# Mutating an antibody Fv against Hfq

The target is the RNA-binding protein Hfq: MSKNQLNLQDAFLNQVRKENVGVTIFLINGFQLKGFVKGFDNFTVILESEGKQHMIYKHAISTIIPQRPVNTYLAKGGNEENTPS

The starting Fv, numbered sequentially along each chain: VH: QVQLVQSGAEVKETGESLNISCKVSGNSFTDHQISWVRQMPGNGLEWMGRIELPLDVTNYRPSFQGHVTISADKSTSTAYLQWRSLKASDTAMYYCARRGGTLTLSKLLPSDPGIWGQGTMVTVSS VL: EIVMTQSPLTLPVTPGAPASISCRSSQSLLFVLGLNFLDWYLQKPGQSPQLLIYLASNRDSGVPDRFSGSGSGTDFTLKISRVEAEDVGVYYCMQSKRGVDFGQGTRLEIK

Co-folded model of the target and the binder:
């Protein structure tokens, strides 16, 4: 049984965190937050701006826009890559 | 400073179409949400729906879904409220309002706490 | 969506006296960042609404300090410490946590 599961959300969040790319987070009520992703789990995102951190529940987020494009590793790597050439 | 300037009063008949506008002057048009609010004669305020920029996502109060269309034209910084077929019960004052904006984590304050247009009176006769 | 209930619906006030308007929501308005997404508006006779208080307790620019907002969750209050003639109009609370809903309005009158 394969445990590989496409998780574009986690791949995206991890990439912006690793590259320290600023993001704009649109909330479902139309307000925006700007900052840097410092961590996340299945339910939350830690956003930092101006030296302060806040935990934001993912269910309150509508859209996340990075200040520049990022590549997601799930889009490139996917499954186990033991195939000989 | 930001201003919301609405199109002029309208006198229409039932079954006619109508498009009223809300032009945003001043700073960026593309970073906020524009709402339409109805006020029937002698009554309170009623939110109809909004368009969220820059992605043009619309949300409607269910009672207005399918009766009106909210749209925006970024090239002219104008939001629109449109009816395909007016009803007599559409007689009301209509306001556009810009609500929302960027919360600053250091102050937890919105950058744009809300600005209203002057209103557009729509009168629909049979 | 979220029912917003104001009381009183009509508020006659002697000039110079304090006034207090209550707004209750059917659901908690506490949301992201620990903020209450509740605003107060004043609609003066013949005018469009104007923002007084945002996020429960923050006065908008130019709003006199005799206006204050308080409360959290489902219970909110707008207070005017000393009512003046220019304060006449209809006061609305508004939630913006999920969609938008207004209270039915409180008409403030000088008696």
């Amino acid at each position: 049984m394969s445990k590989n599961q496409l998780n574009l959300q986690d791949a995206f969040l991890n990439q912006v965190r690793k590259e320290n790319v600023g993001v704009t987070i649109f909330l479902i009520n139309g307000f925006q937050l700007k900052g840097f992703v410092k961590g996340f789990d299945n339910f939350t995102v830690i956003l930092e701006s101006e030296g302060k951190q806040h935990m934001i529940y993912k269910h309150a987020i509508s859209t996340i826009i990075p200040q520049r494009p990022v590549n997601t590793y799930l889009a490139k790597g996917g499954n186990e890559e033991n195939t000989p050439s | 400073q930001v201003q919301l300037v609405q199109s002029g009063a309208e006198v229409k008949e039932t079954g006619e179409s109508l498009n009223i506008s809300c032009k945003v002057s001043g700073n960026s048009f593309t970073d906020h949400q524009i709402s339409w609010v109805r006020q029937m004669p002698g009554n309170g305020l009623e939110w109809m729906g909004r368009i969220e920029l820059p992605l043009d996502v619309t949300n409607y109060r269910p009672s207005f879904q399918g009766h009106v269309t909210i749209s925006a034209d970024k090239s002219t910084s104008t939001a629109y409220l449109q009816w395909r077929s007016l009803k007599a019960s559409d007689t009301a004052m209509y306001y556009c309002a810009r609500r929302g904006g960027t919360l600053t984590l250091s102050k937890l304050l919105p950058s744009d706490p809300g600005i209203w247009g002057q209103g557009t009176m729509v009168t629909v006769s049979s | 969506e979220i029912v917003m209930t104001q009381s009183p619906l009509t508020l006659p006030v002697t000039p110079g006296a304090p006034a207090s308007i209550s707004c209750r929501s059917s659901q908690s308005l506490l949301f992201v960042l620990g903020l209450n997404f509740l605003d107060w508006y004043l609609q003066k006779p013949g005018q469009s609404p104007q923002l007084l208080i945002y996020l429960a307790s923050n006065r908008d620019s130019g709003v006199p300090d005799r206006f204050s907002g308080s409360g959290s969750g489902t219970d909110f209050t707008l207070k005017i410490s000393r009512v003046e003639a220019e304060d006449v109009g209809v006061y609305y609370c508004m939630q913006s946590k999920r969609g938008v809903d207004f209270g039915q309005g409180t008409r403030l009158e000088i008696k």

All structures and binding effects here come from computation, not measurement.

## Heavy-chain L103→M / light-chain L33→S

In the starting template, heavy-chain L103 touches target F31 and L33 and pairs backbones with Q32. Light-chain L33 meets target L33 and H54.

The short version: likely far worse binding. No reliable pose emerges. Serine may sacrifice hydrophobic contact, or flexible methionine may fit poorly.

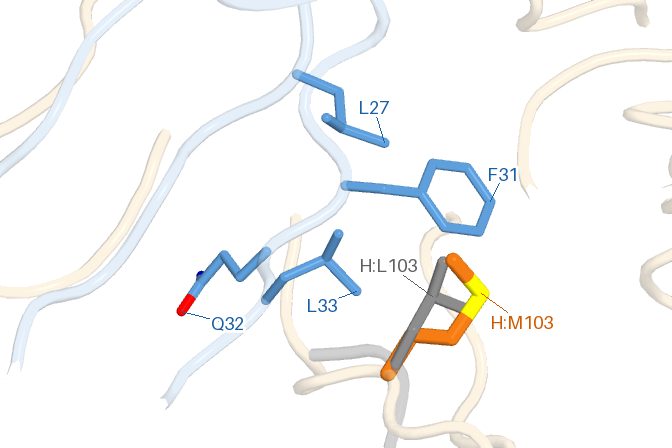
Heavy-chain L103→M, with the old side chain gray, the new one orange, and target L27, F31, Q32 and L33 blue. Here and below, any dashes link polar atoms that lie close in one sampled model; the discussion ignores those that don't recur across predictions.

## Heavy-chain L103→D / L105→H / light-chain F37→L

Heavy-chain L103 and light-chain F37 share target F31, while heavy-chain L105 rests against target L47, S49 and H54.

Binding outlook: likely strongly negative. The variant cannot be placed confidently. Burying aspartate's charge among hydrophobic residues is one plausible cost.

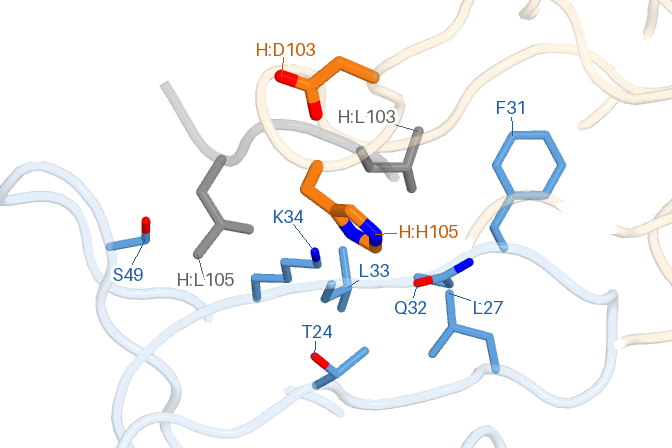
Heavy-chain L103→D / L105→H overlaid on the template's pose, near target F31, L33 and S49.

## Heavy-chain L103→I / light-chain F31→L

Heavy-chain L103 lies along target F31–L33, and light-chain F31 covers target I28, N29 and A60.

With these mutations, the binder is expected to bind more tightly, and it becomes the template. Both positions keep their partners, and light-chain L33 gains target I56. Reshaping side chains while keeping them hydrophobic may improve the fit.

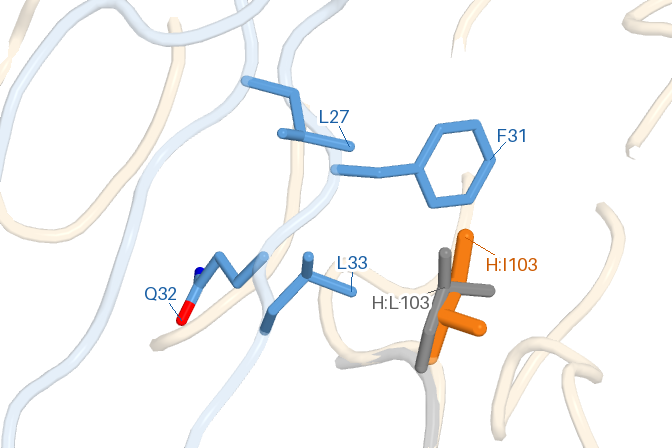
Heavy-chain L103→I beside target F31, Q32 and L33.

## Heavy-chain G101→H / light-chain L31→Y / K97→G

Heavy-chain G101 pairs backbones with target Q32. Light-chain L31 contacts target I28, N29 and A60, and light-chain K97 grazes the first two.

This variant is predicted to bind much more loosely. It has no dependable pose, perhaps because the larger rings crowd the interface.

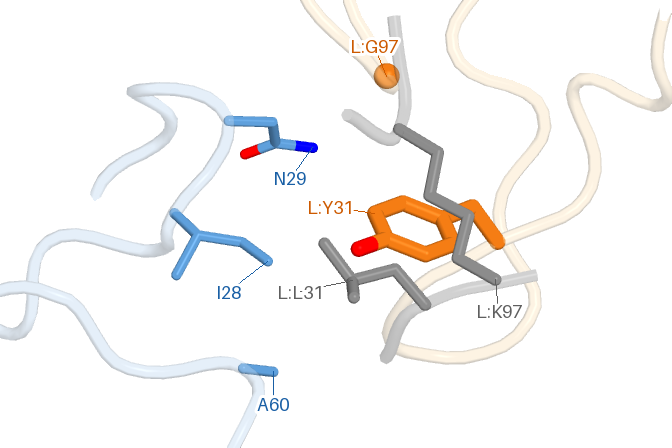
Light-chain L31→Y / K97→G near target I28, N29 and A60.

## Heavy-chain G101→N / T102→Y / I103→W

Heavy-chain G101 and I103 hydrogen-bond to the backbone of target Q32, while heavy-chain T102 touches target K34.

The variant's engagement with the target likely fades sharply, and its placement is uncertain. Three consecutive larger residues could obstruct the close approach that backbone pairing requires.

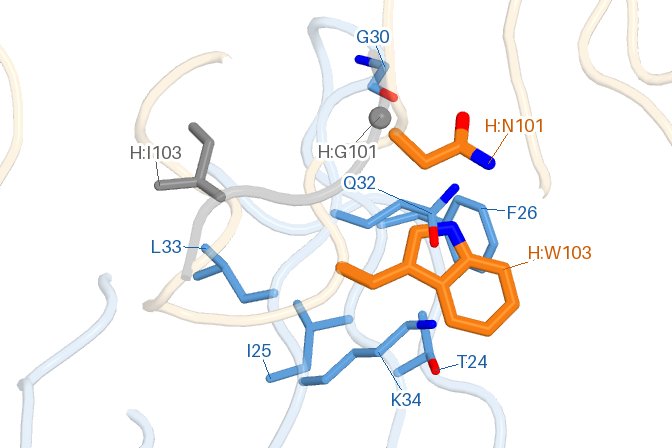
Heavy-chain G101→N / I103→W overlaid on the template's pose, near target F26, Q32 and L33.

## Heavy-chain L55→K / light-chain L31→M

Heavy-chain L55 sits against target F26, T63 and I65, and light-chain L31 against target I28, N29 and A60.

In short, binding is likely far worse. No trustworthy pose results. Lysine's charge may suit the largely nonpolar patch poorly, though methionine could also contribute.

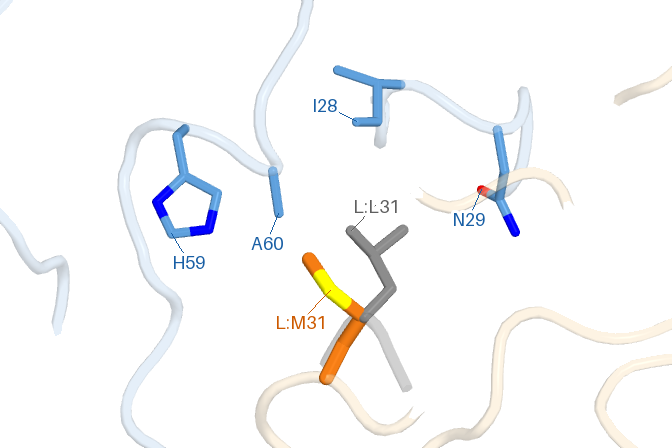
Light-chain L31→M near target I28, N29 and A60.

## Heavy-chain L55→G / R99→Y / G101→A

Heavy-chain L55 covers the target's F26 patch, while heavy-chain R99 and G101 meet target F31 and Q32, respectively.

The binding outlook is likely very negative. Heavy-chain A101 keeps its backbone bond, but G55 and Y99 make no stable contact, and heavy-chain E52 loses target G30. Removing the leucine's hydrophobic surface is a plausible cause.

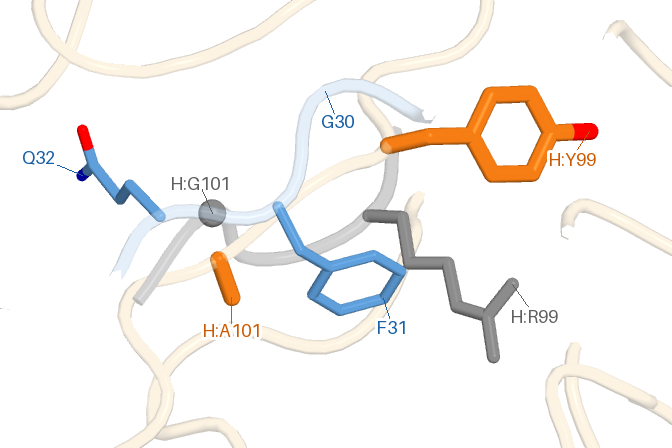
Heavy-chain R99→Y / G101→A beside target G30, F31 and Q32.

## Heavy-chain R99→L / L105→I / P110→Y

Heavy-chain R99 and P110 touch target F31. Heavy-chain L105 contacts target L47–S49 and H54.

With this set, the binder is expected to bind much less tightly. Heavy-chain L99 only grazes target F31, Y110 retains it, and I105 trades target E48 for L33. Heavy-chain E52 and L55 lose target G30 and F26, suggesting that the changes disturb the neighbouring loop.

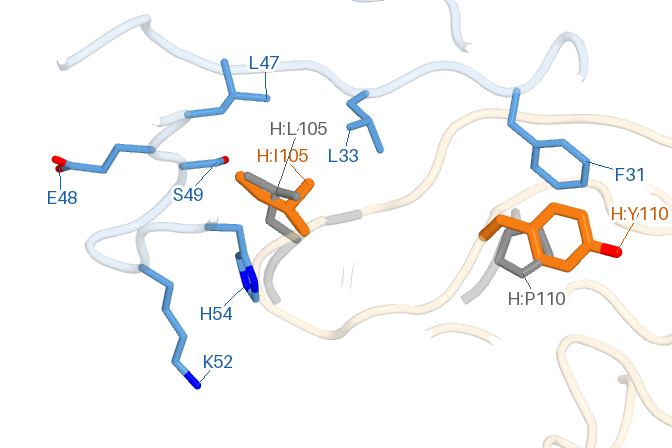
Heavy-chain L105→I / P110→Y near target F31, L47 and H54.

## Heavy-chain D31→E / E52→N / light-chain L29→V

Heavy-chain D31 makes a backbone hydrogen bond to target Q32 and a salt bridge to K34. Heavy-chain E52 touches target G30, and light-chain L29 has no stable contact.

This variant is predicted to bind more tightly and becomes the template. Heavy-chain E31 keeps only the backbone bond, and N52 skims target F26 and G30. Light-chain L31 gains target L27, while heavy-chain L55 loses target I65. These contacts do not clearly explain the gain.

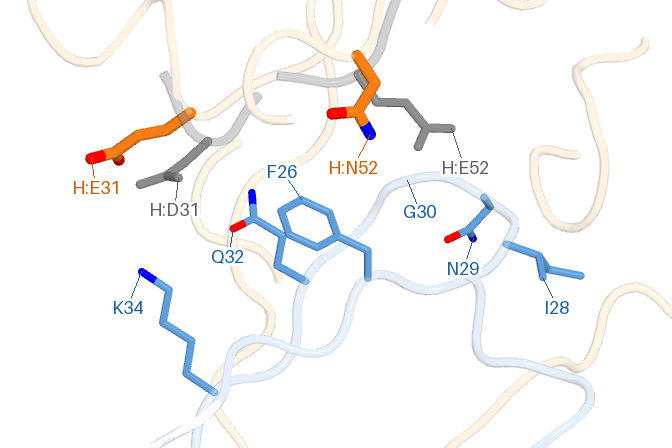
Heavy-chain D31→E / E52→N near target G30, Q32 and K34.

## Light-chain L30→I / G99→L

Neither original residue consistently touches Hfq.

Engagement with the target likely remains steady, and the template stays. The replacements also lack stable contacts, which probably explains the tolerance.

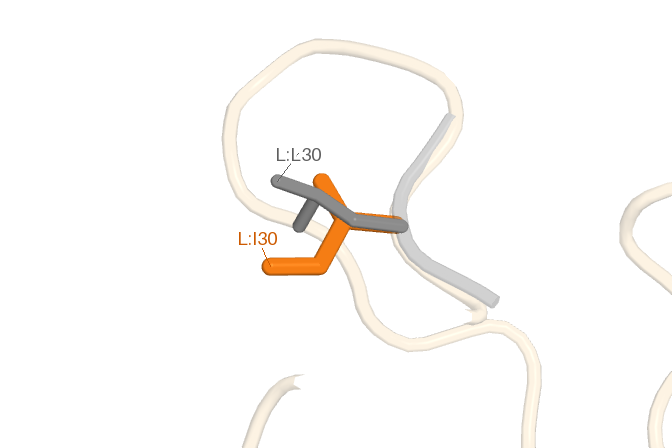
Light-chain L30→I, with no target residue nearby.

## Heavy-chain L105→Q / S106→K / light-chain F37→M

Heavy-chain L105 meets target L47, S49 and H54, and heavy-chain S106 hydrogen-bonds to target E50. Light-chain F37 touches target N29 and F31.

The short version: likely much worse binding. Heavy-chain Q105 hydrogen-bonds to target S49, K52 and H54 but leaves L47, and heavy-chain K106 hardly reaches target E50. Light-chain M37 keeps only target F31, and light-chain L31 and L33 lose target N29 and I56. The new polar bonds apparently cannot replace the lost packing.

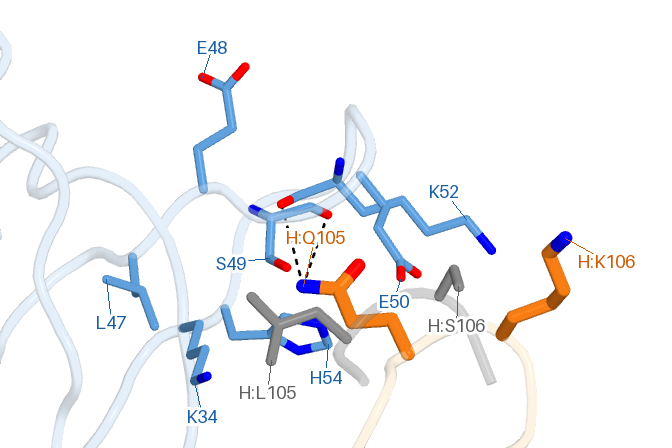
Heavy-chain L105→Q / S106→K near target S49, E50 and H54.

## Heavy-chain L55→G / L105→N / light-chain F37→Q

The original side chains cover patches around target F26, L47 and F31, respectively.

Binding outlook: likely strongly negative. No convincing pose remains, plausibly because three hydrophobic side chains disappear together.

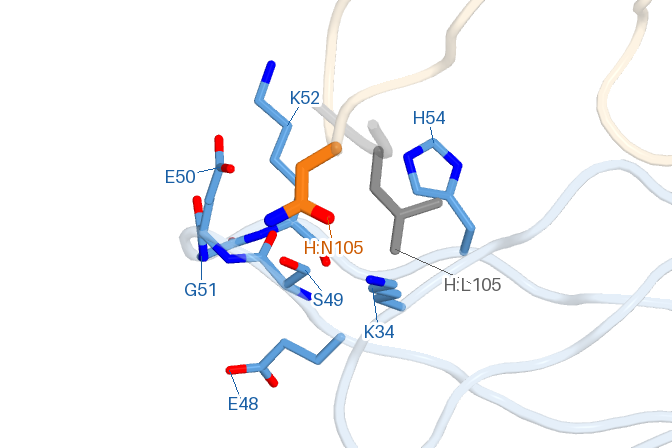
Heavy-chain L105→N overlaid on the template's pose, near target S49, K52 and H54.

## Heavy-chain E31→D / N52→E / I103→L

These mutations restore starting residues. Heavy-chain E31 bonds to target Q32, N52 skims target F26 and G30, and I103 lines target F31–L33.

With the reversions, the binder is expected to bind less tightly. Heavy-chain D31 and L103 keep those partners, but heavy-chain L105 loses its bond to target H54, and L108 its contact there. Leucine at 103 may subtly shift the loop.

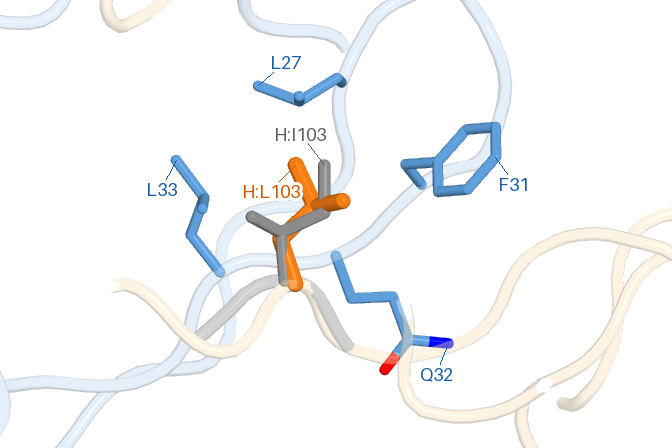
Heavy-chain I103→L beside target F31, Q32 and L33.

## Heavy-chain P54→L / L55→I / I103→L

Heavy-chain P54 and L55 share target F26, while heavy-chain I103 lines target F31–L33.

This variant is predicted to bind more loosely. All three positions keep their partners, yet the same target H54 contacts vanish, and heavy-chain L105 loses target L47. The recurrence suggests a preference for isoleucine at 103, although no variant isolates it.

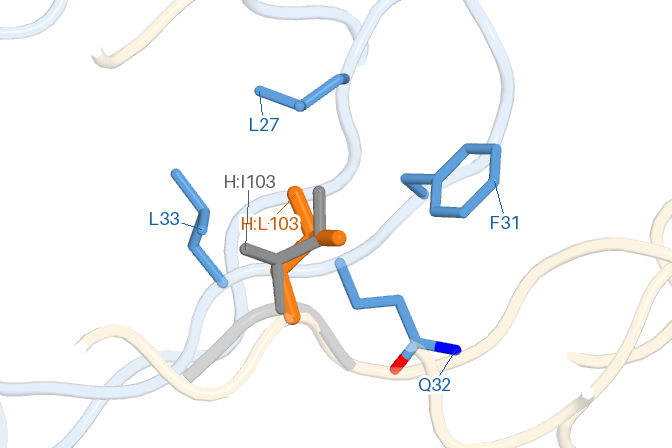
Heavy-chain I103→L near target L27, F31 and L33.

## Heavy-chain T102→I / S106→T / P110→I

The original residues contact target K34, E50 and F31, respectively.

Engagement likely holds steady, leaving the template unchanged. Those partners persist, with heavy-chain I102 adding target Q32 and T106 dropping the hydrogen bond to target E50. That bond may contribute little.

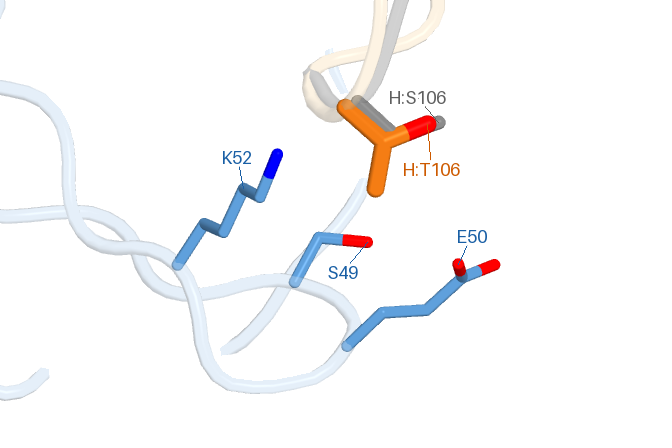
Heavy-chain S106→T near target S49, E50 and K52.

## Heavy-chain R99→G / T104→D / light-chain L30→I

Heavy-chain R99 touches target F31, and the other two lack stable contacts.

In short, binding is likely better, and this variant becomes the template. None of the new residues steadily touches Hfq. Heavy-chain L105 gains target L33 but loses L47 and its H54 bond, and heavy-chain S106 loses its bond to target E50. The contacts leave the gain unexplained, though glycine might let the loop settle differently.

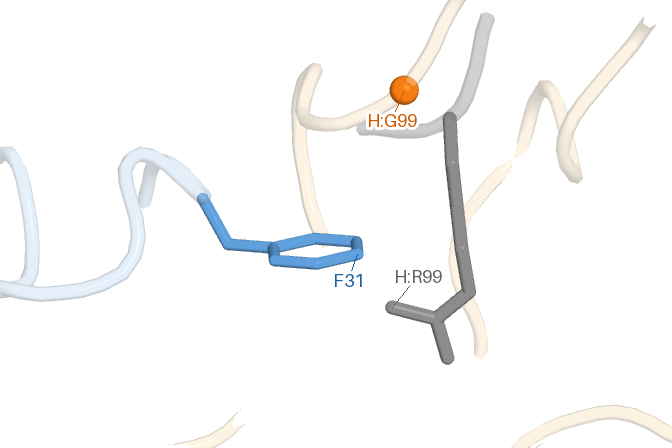
Heavy-chain R99→G beside target F31.

## Heavy-chain S28→N / V57→T

Neither original residue has a lasting target contact.

Binding outlook: likely neutral, so the template stays. The replacements make none either, suggesting that both positions are peripheral.

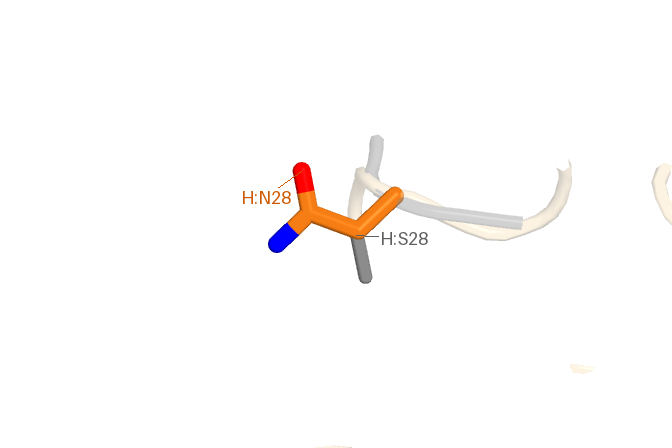
Heavy-chain S28→N, with no target residue nearby.

## The final design and what Hfq favors

The best design carries heavy-chain D31→E / E52→N / R99→G / L103→I / T104→D and light-chain L29→V / L30→I / F31→L. It has a confidently modelled interface and is predicted to bind far better than the start.

Its sequence: VH: QVQLVQSGAEVKETGESLNISCKVSGNSFTEHQISWVRQMPGNGLEWMGRINLPLDVTNYRPSFQGHVTISADKSTSTAYLQWRSLKASDTAMYYCARGGGTIDLSKLLPSDPGIWGQGTMVTVSS VL: EIVMTQSPLTLPVTPGAPASISCRSSQSVILVLGLNFLDWYLQKPGQSPQLLIYLASNRDSGVPDRFSGSGSGTDFTLKISRVEAEDVGVYYCMQSKRGVDFGQGTRLEIK

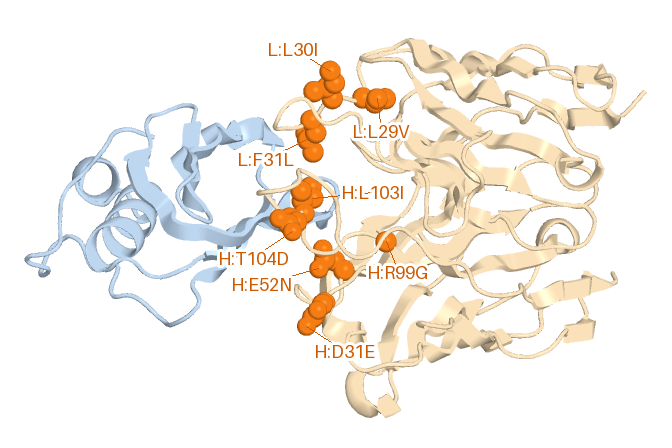
The final complex, with Hfq pale blue, the binder pale orange and mutated side chains as orange spheres.

The predictions favor backbone pairing with target Q32, surrounded by hydrophobic packing. Heavy-chain 101 and 103 supply the pairing and fare best as glycine and isoleucine. Leucines suit heavy-chain 55, over target F26 and T63, and heavy-chain 105, against target L33, S49 and H54. Light-chain L31 covers target L27–N29, light-chain L33 meets target H54 and I56, and aromatic light-chain F37 rests on target F31. The salt bridge to target K34 and the hydrogen bond to E50 appear dispensable.

The predictions disfavor charged, polar or glycine replacements at the hydrophobic positions, and bulky rings at heavy-chain 101 or 103. Because every variant combines mutations, each of these preferences remains an inference.